A nanobody against a bacterial UspA domain

The target is a bacterial UspA domain-containing protein: MKMVNSIKPTETTFQRILFCTDFSENADFAFNFAVDAATRHPGSQLYLLHVIPETEAQFWKSYIYEVEGIDAKARHDINERIDQTYRSKLPKDLELKVEFRIGKDYQEILRFTRENQIDLIVMGRQGHNALQEAFFGNVTEKVVRKADSVVLVVPLSYRERLSNS

The starting design is a nanobody: QVQLQESGGGLVQPGGSLRLSCAASGRISRIYSMSWFRQAPGKEREFVAVALRSFRLAFYADSVQGRFTVSRDDAKNTVYLQMNSLKPEDTAVYYCAIAARDDDGDDYLYWGQGTQVTVSA

Backbone model:
């Protein structure tokens, strides 16, 4: 008789959940699934990660930060955007831990995942300017191929299925 | 190679409005930020506005805050500058600047040729 170790559906838990965003429509839709996952696992920690490209950070340093007060204004405007886009969708009891990194997006996502023992990564299948028929966005493909955690990839087209059911 | 095409400059009366456009074309795989600078005669080039890809935020120089609006259309690789309540001190050559990655994977800051805006009675 073969002994088979099985995992019951109620035995899989996600305690440290990472939502990755590039502020695209697909990422915004995917966030709903990260919130649902966190809600189903009371006591879980929900992180939001956005990776700022090195070139954009260099432009900020070279041309924008020379404008007095721009760093303080940037911090304020970033927080307002996070509040309007993501925090407004949270249940009262769920806190969102917002994190930023500078670098190559998939590399920083994978590093964050290891450093924070992330159990579940939630991200959109596509990012900005992606063609609908493209299979995976570049970032998502590399994360899926290399991550040691569970990865939930949410296609934007799934929104239409929810509307029709 | 990336090319920037600016348009929309011209002569306008004080209090008037203009809308500048800057379209990027060529070997571009990704545009990070799109911005406007200006240079009046005898002065150094100064920052006006930027539309960031990250956070989809915009920042403005204090001198134009509340009067100018920057926006971008990523499908057209185009940045716009809506200039309202124009003043004579807004007279300058306006330059588009774009931080972008080319098709070879290299990141550069690209500058347009400039478009003249003149505000006079």
């Amino acid at each position: 008789m073969k002994m088979v170790n099985s995992i019951k559906p109620t035995e899989t838990t996600f305690q440290r959940i990472l939502f990755c965003t590039d502020f695209s429509e697909n990422a915004d839709f995917a966030f709903n699934f990260a919130v649902d996952a966190a809600t189903r696992h009371p006591g879980s920690q929900l992180y939001l990660l956005h990776v700022i490209p090195e070139t954009e950070a260099q432009f900020w340093k070279s041309y924008i930060y020379e404008v007095e007060g721009i760093d303080a204004k940037a911090r304020h405007d970033i927080n307002e955007r996070i509040d309007q886009t993501y925090r407004s969708k949270l249940p009262k009891d769920l806190e969102l831990k917002v994190e930023f990194r500078i670098g190559k997006d998939y590399q920083e996502i994978l590093r964050f995942t290891r450093e924070n023992q992330i159990d579940l990564i939630v991200m959109g299948r596509q990012g900005h300017n992606a063609l609908q028929e493209a299979f995976f966005g570049n970032v998502t493909e590399k994360v899926v191929r290399k991550a040691d955690s569970v990865v939930l990839v949410v296609p934007l087209s799934y929104r239409e299925r929810l509307s029709n059911s | 190679q990336v090319q920037l095409q600016e348009s929309g400059g011209g002569l306008v009366q004080p209090g008037g409005s203009l809308r500048l456009s800057c379209a990027a074309s060529g070997r571009i795989s990704r545009i990070y930020s799109m911005s406007w600078f200006r240079q009046a005669p005898g002065k150094e080039r100064e920052f006006v506005a930027v539309a960031l890809r990250s956070f989809r935020l915009a920042f403005y120089a204090d001198s134009v805050q509340g009067r100018f609006t920057v926006s971008r259309d990523d499908a057209k690789n185009t940045v716009y500058l809506q200039m309202n309540s124009l003043k004579p001190e807004d007279t300058a050559v306006y330059y588009c600047a774009i931080a972008a990655r080319d098709d070879d994977g290299d990141d550069y800051l690209y500058w347009g040729q400039g478009t003249q805006v003149t505000v006079s009675a």

Residues are numbered sequentially along each chain, not by an antibody scheme. Every structure and change in binding described here is a computed prediction, not an observation.

The nanobody sits mainly against target helices. Its S33, S35, V50 and L109 surround target F59, while its CDR2 reaches target F23, E56, W60 and the stretch from I70 to R81. Binder R30 forms a salt bridge with target D105. Both chains have an F59, so watch which is meant. Each mutant is compared with the incumbent, the best design so far.

What does S54→R do in CDR2?

Prediction: It is expected to hurt. Binder S54 hydrogen-bonds to target H50 and E56, and the mutant cannot be placed reliably on the target. Arginine may be too long for this spot, even with an acid nearby.

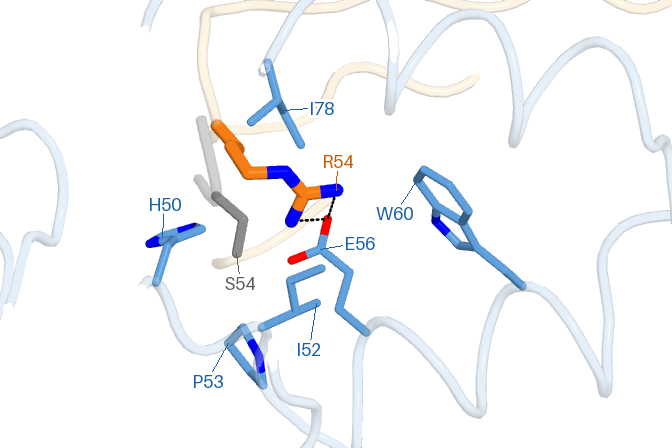
S54→R near target H50, E56 and W60, with the old side chain gray, the new one orange and target residues blue. Dashes in these pictures mark polar contacts in a single prediction; the text follows the consensus of the predictions, so the two can differ.

How does L52→E/L109→K fare, in CDR2 and CDR3?

Prediction: Affinity is predicted to be lower. Binder L52 rests on target W60 and binder L109 on target F59, and the mutant has no dependable binding arrangement. Charges are probably poor replacements for leucine against aromatic rings, though either substitution could be responsible.

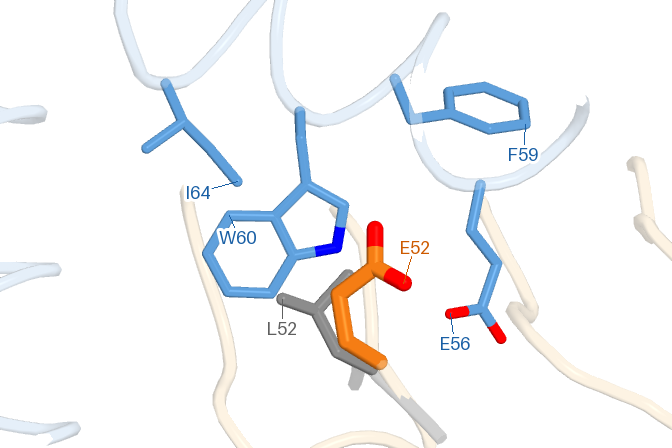
L52→E near target E56, F59, W60 and I64.

What about S54→A in CDR2?

Prediction: It is far superior by the score and becomes the incumbent. The serine's hydrogen bonds disappear, the nanobody shifts, and the alanine settles against target F23. Binder S33 now hydrogen-bonds to target E56, binder F47 meets target I64, and binder V50 meets target W60. Binder R53 and F55 lose their contacts with target E56 and H50, respectively. A small nonpolar side chain seems to allow better seating overall, so a hydrogen bond is not always worth keeping.

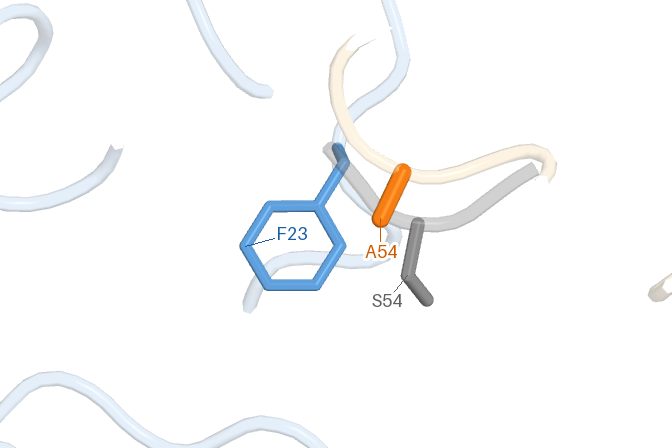
S54→A beside target F23, with the old binder laid onto the new pose.

What follows from F55→M/L57→Q, both in CDR2?

Prediction: The pair is expected to hurt greatly. In the incumbent, binder F55 nestles among target F23, R81, I82, T85 and Y86, and binder L57 lies along target D77, I78 and R81. No convincing complex emerges for the mutant. Trading a ring for a flexible chain and a leucine for a polar amide plausibly undermines this patch.

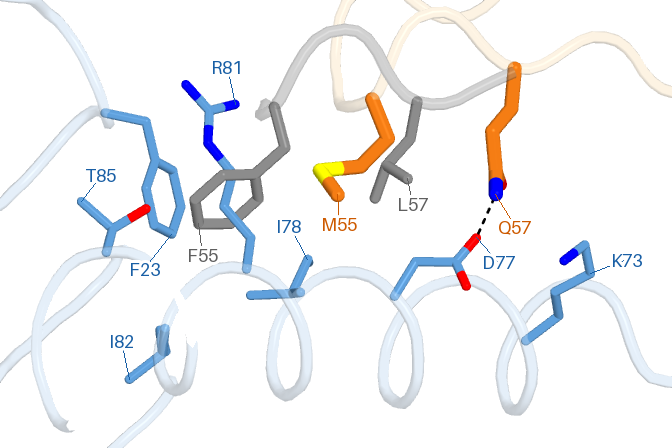
F55→M/L57→Q near target F23, D77, I78, R81, I82 and T85.

How does I28→W/R53→N compare, in CDR1 and CDR2?

Prediction: It is far inferior by the score. Binder I28 has no lasting contact with the target, and binder R53 only grazes target D22, yet the mutant's placement becomes uncertain. The contacts do not explain so large a loss.

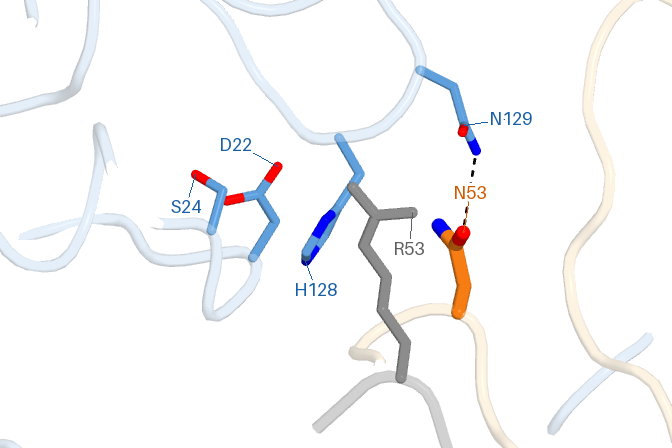
R53→N near target D22, S24, H128 and N129.

What happens with S29→G in CDR1?

Prediction: Predicted affinity is lower. Binder S29 brushes target H128 and N129, whereas glycine makes no consistent contact. In CDR3, R101 and D107 gain hydrogen bonds to the target backbone, but L109 leaves target Y63. Glycine may loosen CDR1, although the contacts give no clear cause.

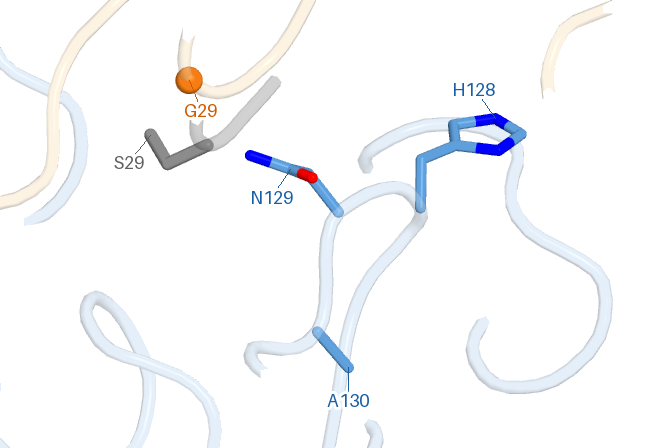
S29→G near target H128, N129 and A130.

And S33→H/L57→E, in CDR1 and CDR2?

Prediction: This is expected to hurt badly. Binder S33 hydrogen-bonds to target E56, binder L57 covers target D77, I78 and R81, and the mutant finds no well-defined position. Histidine may crowd its site, or glutamate may sit poorly beside target D77 and I78. The pair cannot tell us which.

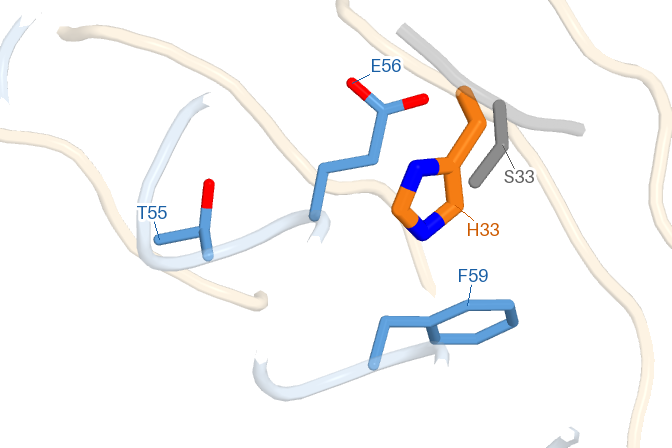
S33→H near target T55, E56 and F59.

What comes of A99→V/L109→I, both in CDR3?

Prediction: Predicted affinity is much higher, and both substitutions carry forward. Binder A99 hardly reaches target E56, but valine presses against target T55, E56 and F59. At binder position 109, isoleucine keeps target F59 and exchanges target Y63 for T55. Binder W111 also reaches target F59. The branched nonpolar side chains probably fill the space along this helix better, with the credit belonging to the pair.

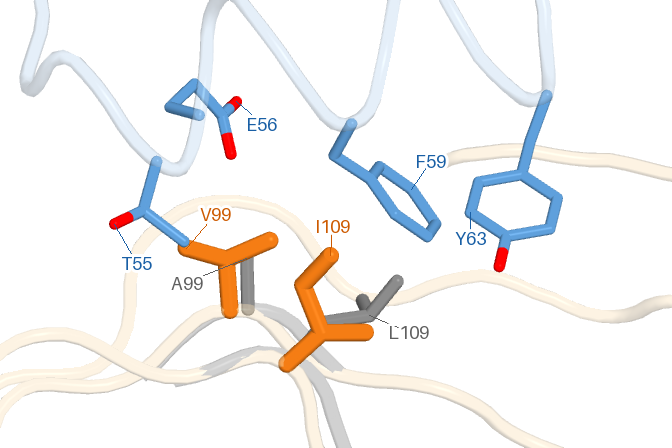
A99→V/L109→I near target T55, E56, F59 and Y63.

Where does R30→S/S33→N, in CDR1, leave us?

Prediction: It is expected to help, and the mutant becomes the incumbent. Binder R30, by now salt-bridged to target D22, gives way to a serine against target N129. Binder position 33 trades its hydrogen bond to target E56 for contact with target F59. Binder Y32 gains target E56, while binder V50 and L52 leave target W60 and binder W111 leaves target F59. Closer fit may outweigh the lost polar bonds, but the contacts do not settle it.

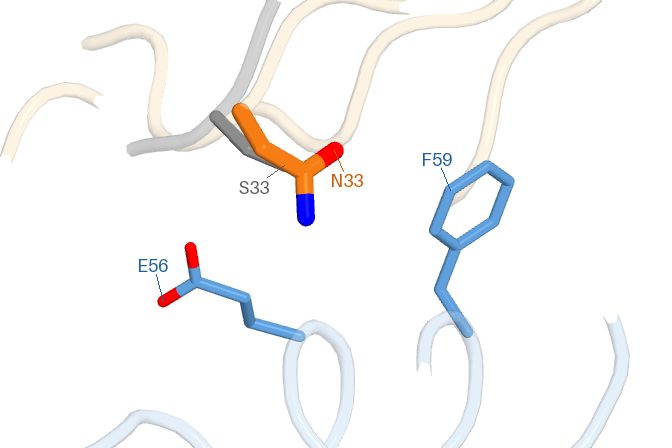
S33→N near target E56 and F59.

What is the effect of F59→L in the binder's CDR2?

Prediction: The score is essentially unchanged, so the incumbent stays. The phenylalanine touches target K73, A74 and D77, and leucine keeps K73 and A74. Binder L52 picks up target W60 and I78. An aromatic ring appears dispensable here.

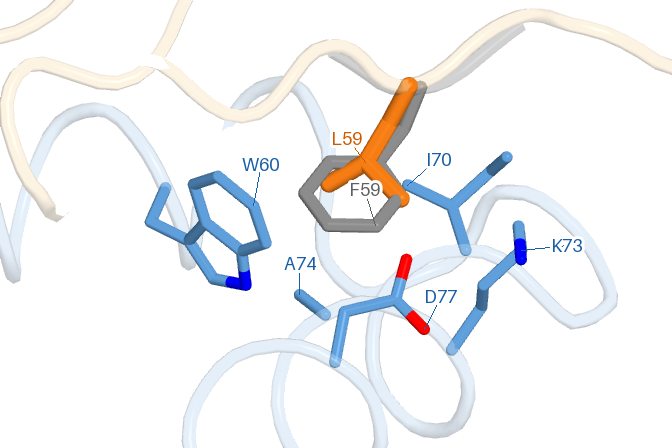
Binder F59→L near target I70, K73, A74 and D77.

How about S30→D/S35→K in CDR1?

Prediction: The mutant is far inferior by the score. The aspartate, replacing a serine against target N129, lies near the like charge of target D105. The lysine keeps the serine's contact with target F59 and adds a salt bridge to target E56, but binder N33 and A97 lose target F59. Repulsion, crowding or the cost of burying lysine could each outweigh that bridge.

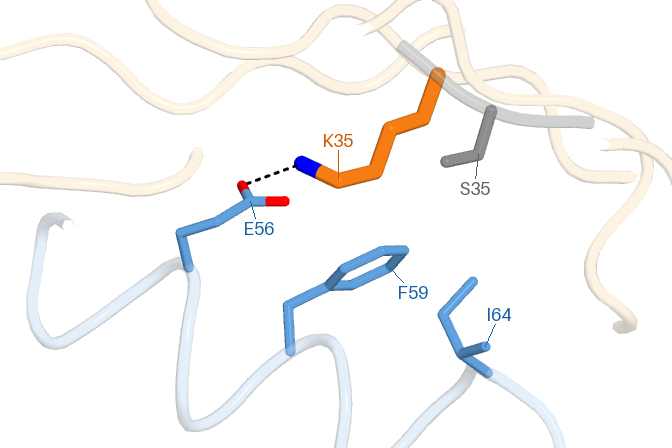
S35→K near target E56, F59 and I64.

What does Y32→V/S35→N bring to CDR1?

Prediction: Predicted affinity is about the same, and neither substitution is kept. Valine retains the tyrosine's contact with target E56 but loses target P53. Asparagine touches target F59 as serine does. Both binder positions seem to tolerate a compact, neutral replacement.

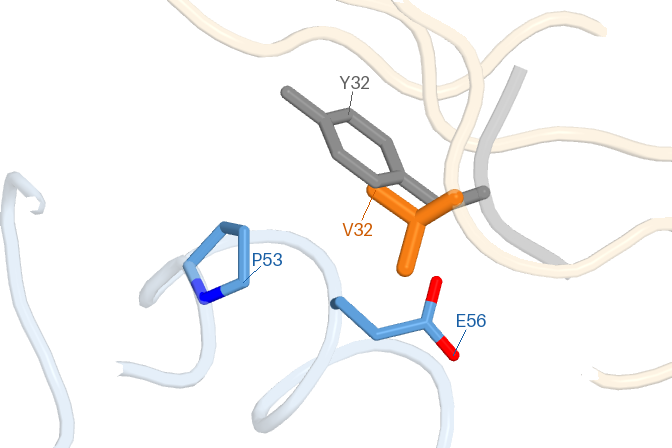
Y32→V near target P53 and E56.

How does Y32→E/F55→L fare, in CDR1 and CDR2?

Prediction: It is expected to hurt. Where tyrosine rests on target P53 and E56, glutamate puts a negative charge beside E56, though it hydrogen-bonds to target H128. Leucine keeps much of the phenylalanine's site and the backbone hydrogen bond to target R81, gaining target I78 but losing T85 and Y86. Repulsion and shorter reach are both plausible causes.

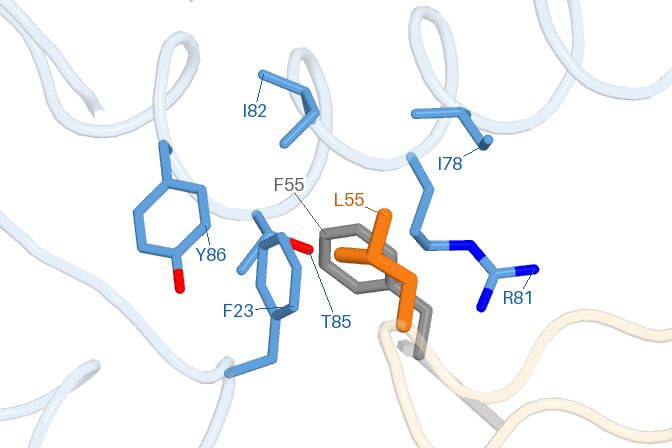
F55→L near target F23, I78, R81, I82, T85 and Y86.

What about S29→H/Y108→L, in CDR1 and CDR3?

Prediction: It is roughly level by the score, and the incumbent remains. Binder position 29 goes from skimming target N129 to forming a backbone hydrogen bond with it, while either residue at binder position 108 only grazes target T55. Binder S35 loses target F59, and binder G105 its hydrogen bond to target K104. These small exchanges may cancel.

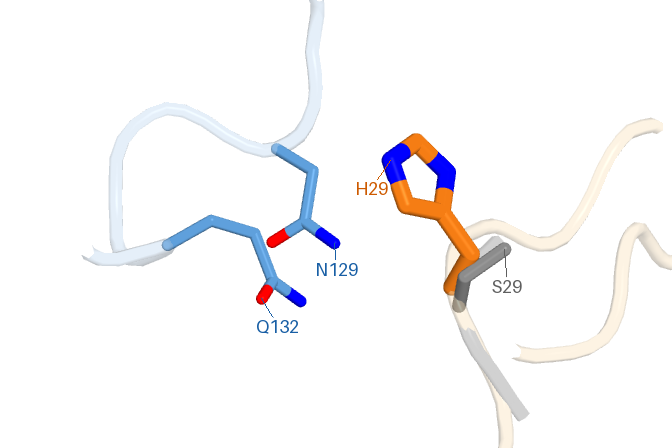
S29→H near target N129 and Q132.

What does L57→Y do in CDR2?

Prediction: Predicted affinity is much lower. Tyrosine touches the same target residues as leucine, D77, I78 and R81, but binder F55 loses its backbone hydrogen bond to target R81 and binder F47 leaves target V67. Binder V50 does regain target W60. Leucine's shape and nonpolar character probably suit this site, which would also fit the losses in mutants carrying glutamine or glutamate here.

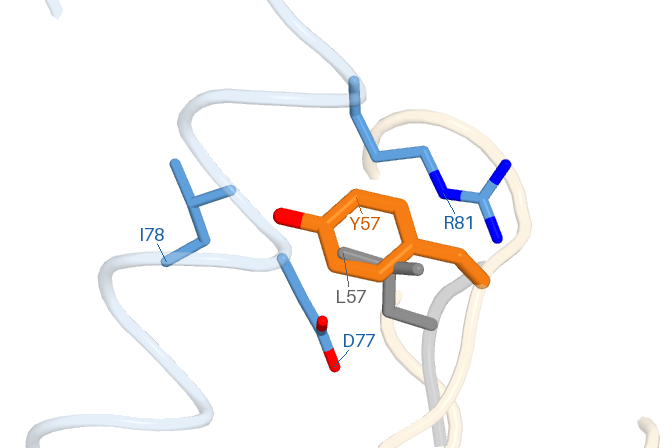
L57→Y near target D77, I78 and R81.

The best design overall carries R30→S/S33→N/S54→A/A99→V/L109→I. It is far superior to the start by the score, and its interface is modelled with confidence.

Its sequence is: QVQLQESGGGLVQPGGSLRLSCAASGRISSIYNMSWFRQAPGKEREFVAVALRAFRLAFYADSVQGRFTVSRDDAKNTVYLQMNSLKPEDTAVYYCAIVARDDDGDDYIYWGQGTQVTVSA

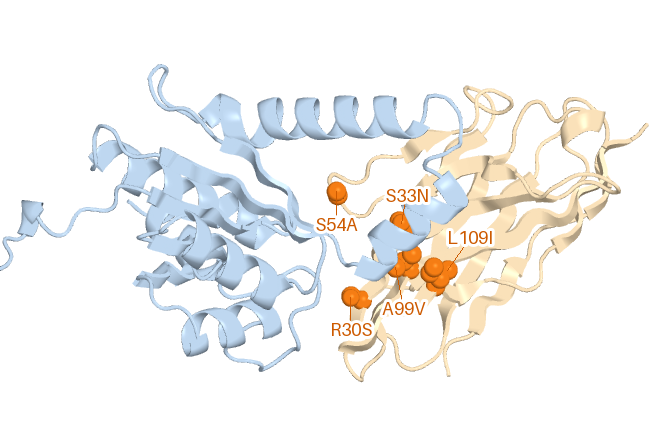
The whole final complex, with the target pale blue, the binder pale orange and the side chains that differ from the start as orange spheres.

What does this target want from a binder? The predictions favor close packing in two regions. Around target T55, E56 and F59, they favor the branched nonpolar pair V99 and I109 in the binder, with compact neutral residues at its positions 33 and 35. The binder's framework F37, F47 and W111 extend this cover to target Y63, I64 and V67. Along target F23 and D77 to Y86, the predictions favor a small alanine at binder position 54 and leucine at 57, each supported by single substitutions. They also favor keeping phenylalanine at 55, though it is only replaced in pairs. Binder positions 32, 59 and 108 appear to tolerate aliphatic residues.

The predictions argue against arginine at binder position 54, tyrosine at 57 and glycine at 29. Less directly, they discourage charges against target F59 and W60, and acids near target E56 or D105. Here, shape seems to count for more than an added salt bridge or hydrogen bond.